# Fitting a nanobody to a plasmid stabilization protein

The starting design is a 123-residue nanobody that cannot be placed with confidence anywhere on its target, a plasmid stabilization system protein from Asticcacaulis. All structures and binding changes here are computed predictions, not measurements.

Target: MAEYLFEFTPVARREVIEASRWYASKNPRLGRRFNQQVTDVLADICRSPFRNAEVQSGLRRARLADFPYHLYYRLEDRTLYVAAVLHTRRNPSAWKKRE

Starting nanobody: QLQLQESGPGLVKPSETLSLTCTVSGGSSPNKIYFSGWIRQPPGKGLEWIGHINQSGRTSYNPSLENRVTISVDTSKNQFSLKLSSVTAADTAVYYCARLVLDLDTYKVFFYRGQGTLVTVSS

The predicted pose of the binder on its target:
């Protein structure tokens, strides 16, 4: 039973697609590397869902290894919600706007 | 429709190598990225991640099992495998193979896990 399901919120999905497309426009290999590192971060979270410190109540943050992007997520029941995928110079807006 | 099925011996003697194979069937698509891996649950304890291997063959292993674990892939058979050497009674657990898939068209993430297979380490 019971491993975590992953889900990108609609906003986070849009954010990751936009970033992926931007890197691919520079070099298709960069786009593929970006996508692979998103998956790497998800795999790391799956191993230790609570390892990353909370940046606010219930919200946690992970960094892509070679890209200046943070992946913000939270755990609700048995689902890991990716709430935002943002350049490191940005912060997510109020939570309700991302739901 | 992606299905994972574990196979291998249910009984392994101490000091020997535990060897399991996961057969992947259904659901193929060229526009996906995935990791394949193994987790286990000892009796009365929580889930423990063993390790995973990505599409390029790069592996990552749980440090507590280091030096005893090998995960490999046979793409021609749609299989990946676990070898855990020098087993003791502490390695008795239900073993699950798993795959995490990112669909590059929708950016939906799918987590697939087999039904699990009990492996007992006993003299």
């Amino acid at each position: 039973m019971a491993e975590y399901l992953f889900e990108f919120t609609p906003v986070a999905r849009r954010e990751v697609i936009e970033a992926s497309r931007w890197y691919a426009s520079k070099n298709p290999r960069l786009g593929r590397r970006f996508n692979q590192q998103v998956t790497d971060v998800l795999a790391d979270i799956c191993r230790s869902p609570f390892r990353n410190a909370e940046v606010q109540s219930g919200l946690r943050r992970a960094r892509l290894a070679d890209f200046p992007y943070h992946l913000y997520y939270r755990l609700e029941d048995r689902t890991l919600y990716v709430a935002a995928v943002l350049h490191t110079r940005r912060n997510p807006s109020a939570w309700k706007k991302r739901e | 429709q992606l299905q994972l099925q574990e196979s291998g011996p249910g009984l392994v003697k101490p000091s020997e190598t535990l060897s399991l194979t996961c057969t992947v069937s259904g659901g193929s698509s060229p526009n996906k990225i995935y990791f394949s891996g193994w987790i286990r649950q000892p009796p009365g304890k929580g889930l423990e991640w063993i390790g995973h291997i990505n599409q390029s063959g790069r592996t990552s292993y749980n440090p507590s099992l280091e030096n005893r674990v090998t995960i490999s892939v046979d793409t021609s058979k749609n299989q990946f495998s676990l070898k855990l050497s020098s087993v003791t009674a502490a390695d008795t657990a239900v073993y699950y193979c798993a795959r995490l898939v990112l669909d590059l068209d929708t950016y939906k993430v799918f987590f697939y896990r087999g039904q699990g297979t009990l492996v007992t380490v006993s003299s």

Numbering runs sequentially along each chain, without an antibody scheme. Substitutions are always in the binder, whose three binding loops are CDR1, CDR2 and CDR3. Each variant is built from, and compared with, the best design so far, called the reference.

## 1. T106D/Y107I

T106D/Y107I is predicted to impair binding. These CDR3 substitutions add a negative charge and replace an aromatic ring with a branched hydrocarbon. Neither design has a reliable pose, so contacts cannot explain the loss. The starting design remains the reference.

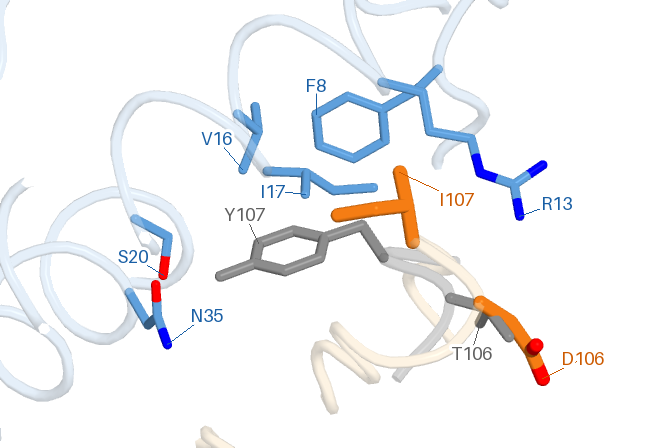
T106D/Y107I near target F8, R13, V16 and I17, with old side chains in gray, new ones in orange and target residues in blue. The close-ups each come from a single predicted structure, whose polar contacts are dashed; the text goes by what most predictions agree on, which may be fewer bonds.

## 2. F35L/T106M

Carrying F35L/T106M, the binder is expected to attach about as firmly as before. CDR1 trades a ring for a smaller hydrophobic group, and CDR3 gains a flexible methionine. The pose stays uncertain, and the substitutions could be neutral or could cancel out. Neither is kept.

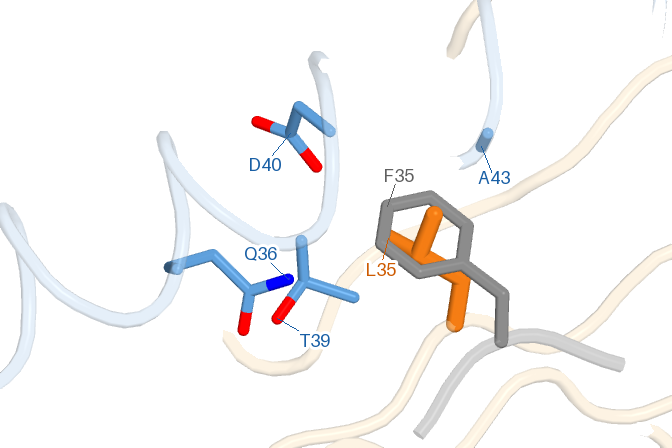
F35L with target Q36, T39, D40 and A43.

## 3. L100I

According to the prediction, L100I makes the binder worse at holding the target. Isoleucine matches leucine in size but branches closer to the backbone, so shape may matter at this CDR3 position. There is no dependable pose to check that against. Leucine stays.

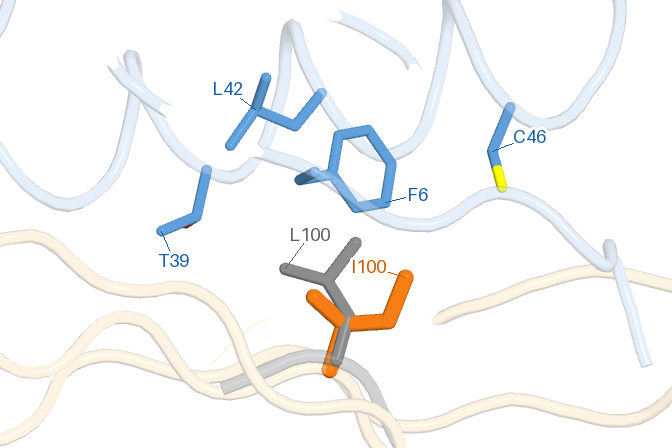
L100I with target F6, T39, L42 and C46.

## 4. T106F

With T106F, predicted binding is poorer. A small polar side chain in CDR3 becomes a large hydrophobic ring. The position may tolerate that poorly, but neither design is placed well enough to show why. Threonine is retained.

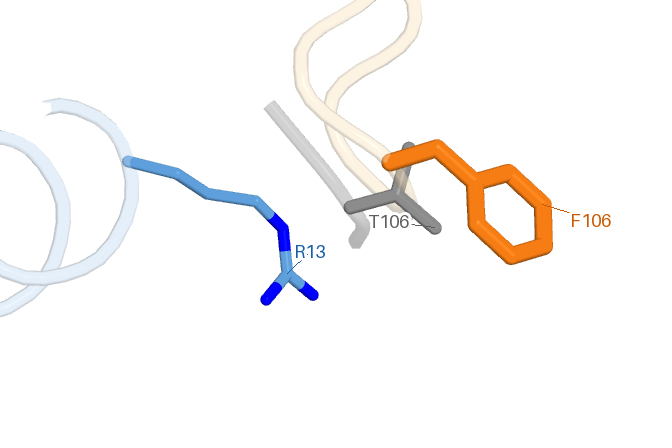
T106F with target R13.

## 5. I33G

The sequence containing I33G is predicted to bind more tightly. The nanobody now has a well-defined pose, in which G33 of CDR1 only grazes target T39.

So faint a contact hardly explains the gain. Glycine has no side chain and allows unusual backbone angles, which may help the loop settle among its present neighbours. This variant becomes the reference.

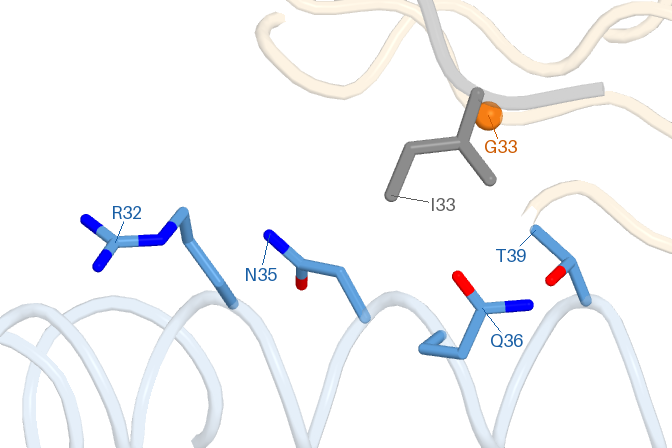
I33G with target R32, N35, Q36 and T39.

## 6. V109Y

In this binder, V109Y sharply reduces predicted binding. In the reference, V109 of CDR3 rests against F6 and F8, hydrophobic residues on a target strand. With tyrosine, the pose becomes uncertain. Its long, hydroxyl-tipped ring is probably too much for a spot that accommodates compact valine, and the substitution is dropped.

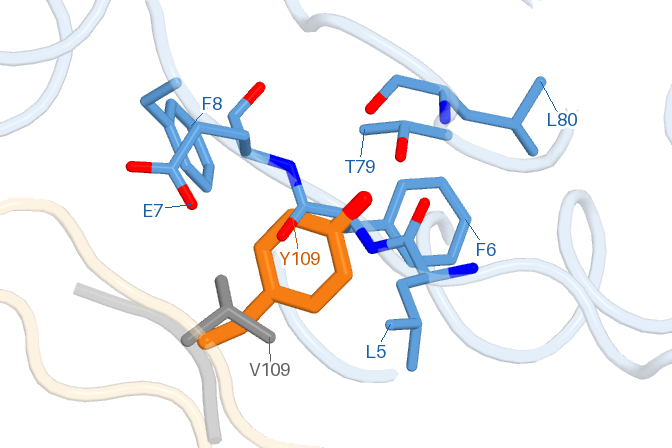
V109Y laid onto the earlier design's pose, with target F6, F8 and L80.

## 7. F35N/F111Y

For F35N/F111Y, the prediction is a large improvement. In CDR1, F35 lies against target L42 and A43. Asparagine keeps the A43 contact and forms a hydrogen bond with target D40, a natural pairing of an amide donor and an acidic acceptor. In CDR3, the ring at 111 shifts from target E3 and L5 to M1 and C46.

Elsewhere, the binder's Y34 backbone gains a hydrogen bond to target Q36, binder N54 meets target D40, and binder L102 meets target V38. The credit cannot be divided between the substitutions, and both enter the new reference.

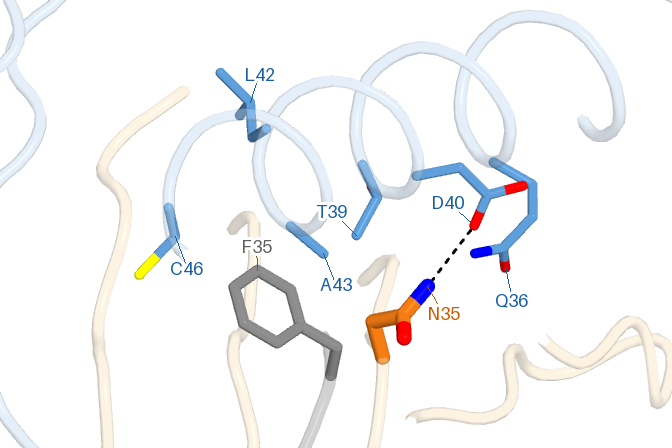
F35N with target D40, L42 and A43.

## 8. N35Y

Carrying N35Y, the binder is expected to attach far less firmly. Its asparagine bonds to target D40 and touches A43, whereas the tyrosine variant has no trustworthy placement. Tyrosine can donate a hydrogen bond too, but from much farther out, so a short polar side chain seems to suit this helix surface better. The binder keeps N35.

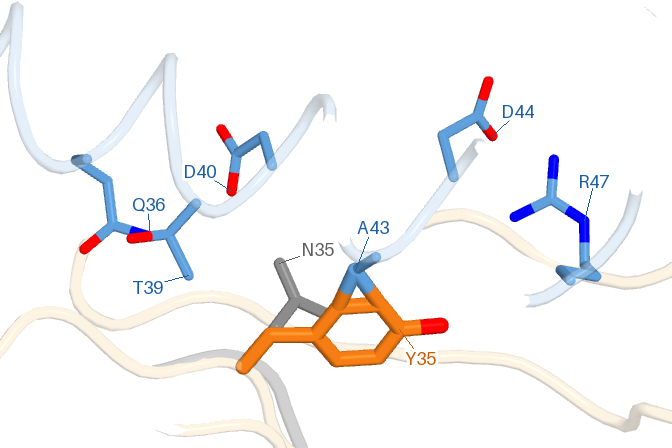
N35Y with target D40, A43, D44 and R47.

## 9. V109I

The prediction has V109I weakening the binder's hold. In the current reference, V109 contacts target F6. Isoleucine reaches F8 and L42 as well, and binder Y111 also picks up target F6.

The added contacts do not explain the loss, and they are a reminder that touching more residues need not mean fitting better. Valine stays, having outperformed both larger replacements.

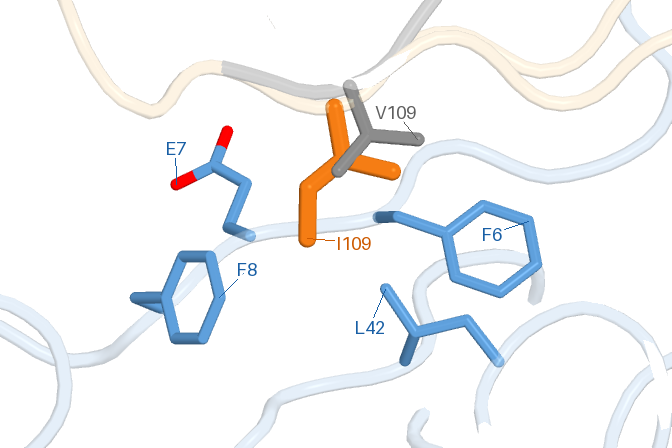
V109I with target F6, F8 and L42.

## 10. N54H/T106W

If N54H/T106W is made, binding is expected to be much poorer. In the reference, N54 of CDR2 sits against target Q36 and D40 and hydrogen-bonds to D40, while the binder's T106 backbone bonds to target R13. With bulkier rings at both positions, no clear pose emerges. Either substitution could be responsible, and neither is carried forward.

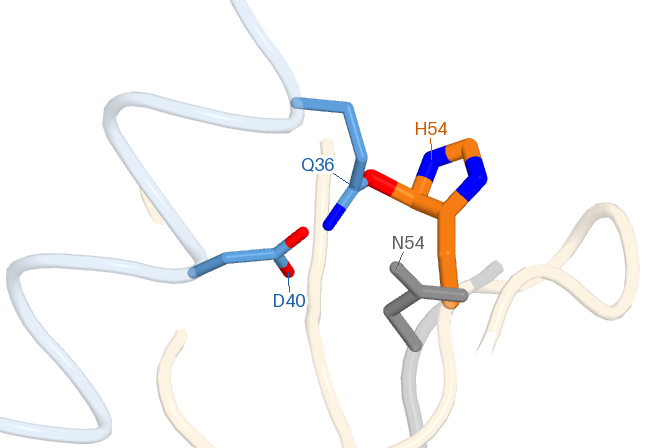
N54H with target Q36 and D40.

## 11. T106Y/Y111F

The sequence containing T106Y/Y111F is modelled as binding far more loosely. Position 106 loses its backbone bond to target R13 and makes no consistent contact. Without its hydroxyl, the ring at 111 leaves target M1 and C46 for E3.

Binder Y107 also loses a hydrogen bond to target N35. Binder N35 and L102 gain contacts with target T39, but these apparently do not compensate. The two substitutions' effects cannot be separated, and the reference stands.

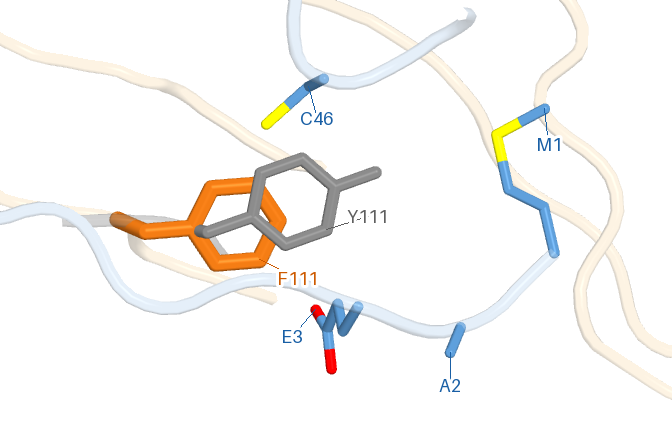
Y111F with target M1, E3 and C46.

## 12. N54H

On its own, N54H greatly reduces computed binding. Histidine still lies against target Q36 and D40, but the hydrogen bond to D40 is gone. Its ring probably cannot present a donor where the asparagine amide does. This substitution alone could therefore account for a large loss in variant 10, though that does not clear T106W. N54 is retained.

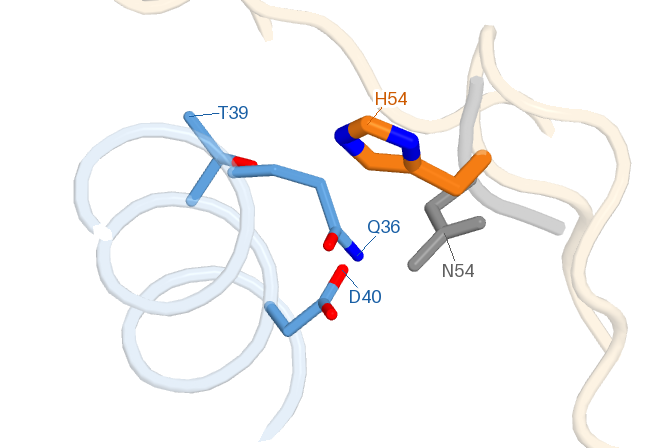
N54H with target Q36, T39 and D40.

## 13. Y34A/Y107V

Y34A/Y107V brings a large predicted impairment. In CDR1, position 34 keeps its hydrogen bond to target Q36, which uses the binder's backbone. In CDR3, Y107 covers target F8, R13, V16 and I17 and bonds to target N35. Valine loses both V16 and that bond, although binder L104 now reaches V16.

The contacts point toward the loss of Y107's reach and hydroxyl, but the Y34 ring could also matter by supporting its loop. Both tyrosines stay.

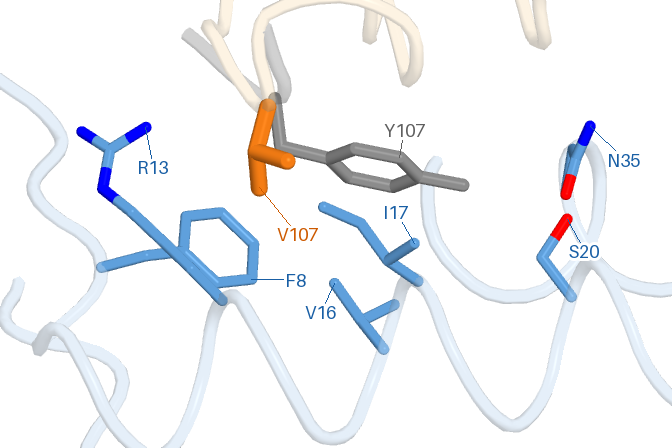
Y107V with target F8, R13, V16, I17 and N35.

## 14. G33I

Carrying G33I, the binder is predicted to attach much more firmly. Where glycine just brushes target T39, isoleucine lies across N35, Q36 and T39 on the target helix. Even polar residues offer carbon surfaces for such packing. Binder Y107 gains a hydrogen bond to target S20 and packs against target N35, while the binder gives up its L102 contact with target V38 and its T106 backbone bond to target R13.

This reverses the substitution that helped in variant 5. The only difference in background is F35N/F111Y, which may seat the binder so that isoleucine fits. The variant becomes the reference.

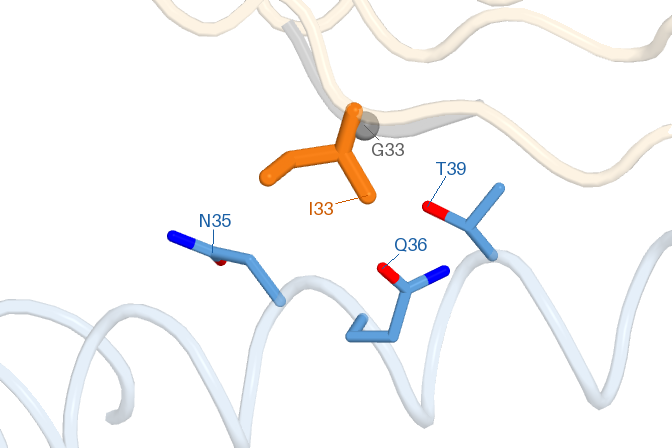
G33I with target N35, Q36 and T39.

## 15. I33V/N54Q

According to the prediction, I33V/N54Q leaves the binder worse at holding the target. The shorter valine touches target N35 but no longer reaches Q36 or T39. Glutamine at 54 preserves asparagine's contacts, including the bond to target D40. Binder T106 regains its backbone bond to target R13, and Y107 stops packing against target N35.

Reduced packing at 33 is a plausible cause, though glutamine's extra flexibility may also carry a cost. Neither substitution is kept.

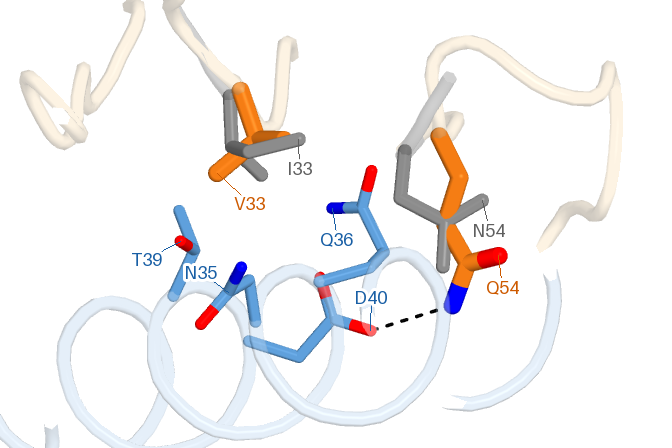
I33V/N54Q with target N35, Q36, T39 and D40.

## 16. L102S/Y107S

With L102S/Y107S, binding is expected to be far poorer. In CDR3, L102 only skims target F8, N35 and T39, whereas Y107 presses against target R13, V16, I17 and N35 and bonds to S20 and N35. With two small serines, the binder can no longer be placed reliably. Losing the tyrosine is the likelier cause, but its effect is not isolated. The reference is unchanged.

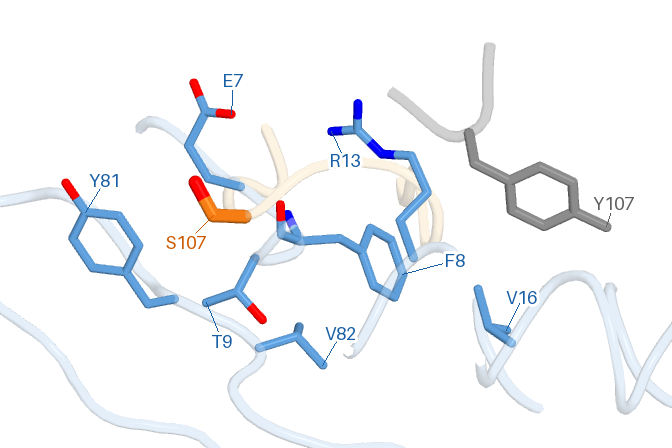
Y107S laid onto the earlier design's pose, with target F8, R13 and V16.

## The best design

Variant 14 is the best overall, with a confidently modelled interface and far better predicted binding than the start. Because position 33 returns to isoleucine, its only net substitutions are F35N/F111Y.

Final nanobody: QLQLQESGPGLVKPSETLSLTCTVSGGSSPNKIYNSGWIRQPPGKGLEWIGHINQSGRTSYNPSLENRVTISVDTSKNQFSLKLSSVTAADTAVYYCARLVLDLDTYKVFYYRGQGTLVTVSS

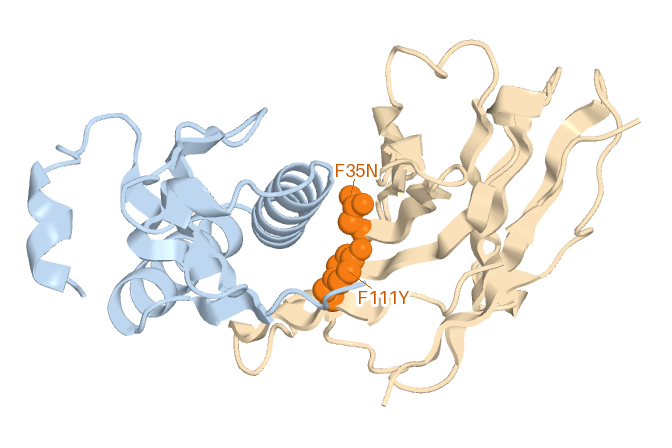
The whole final complex, with the target in pale blue, the binder in pale orange and side chains that differ from the start as orange spheres.

## What this target wants from a binder

Along the target helix containing D40, the predictions favor short hydrogen-bond donors beside well-fitted packing. Binder N35 and N54 both bond to target D40, and binder H52 bonds to target D44. The backbones of binder Y34 and Q55 hold target Q36. Isoleucine is favored at binder position 33 once F35N/F111Y is present.

In CDR3, they favor aliphatic side chains of particular shapes, with L100 against target F6 and L42, and V109 against those two and F8. Tyrosine suits 107, where it combines broad packing with hydrogen bonds to target S20 and N35. Y111 belongs to the favored combination, though it is never tested alone and is not among the main final contacts. Completing the interface, binder R58 forms a salt bridge with target D66, framework residues I39, L47 and R113 meet target M1, and binder W49 rests on target R47.

The predictions argue against tyrosine at binder position 35, histidine at 54, isoleucine at 100, phenylalanine at 106, and enlarging V109. Shrinking Y107 also looks costly, though that evidence comes only from paired substitutions. Throughout, they favor side chains whose shape and polar groups match the site over those that simply add bulk.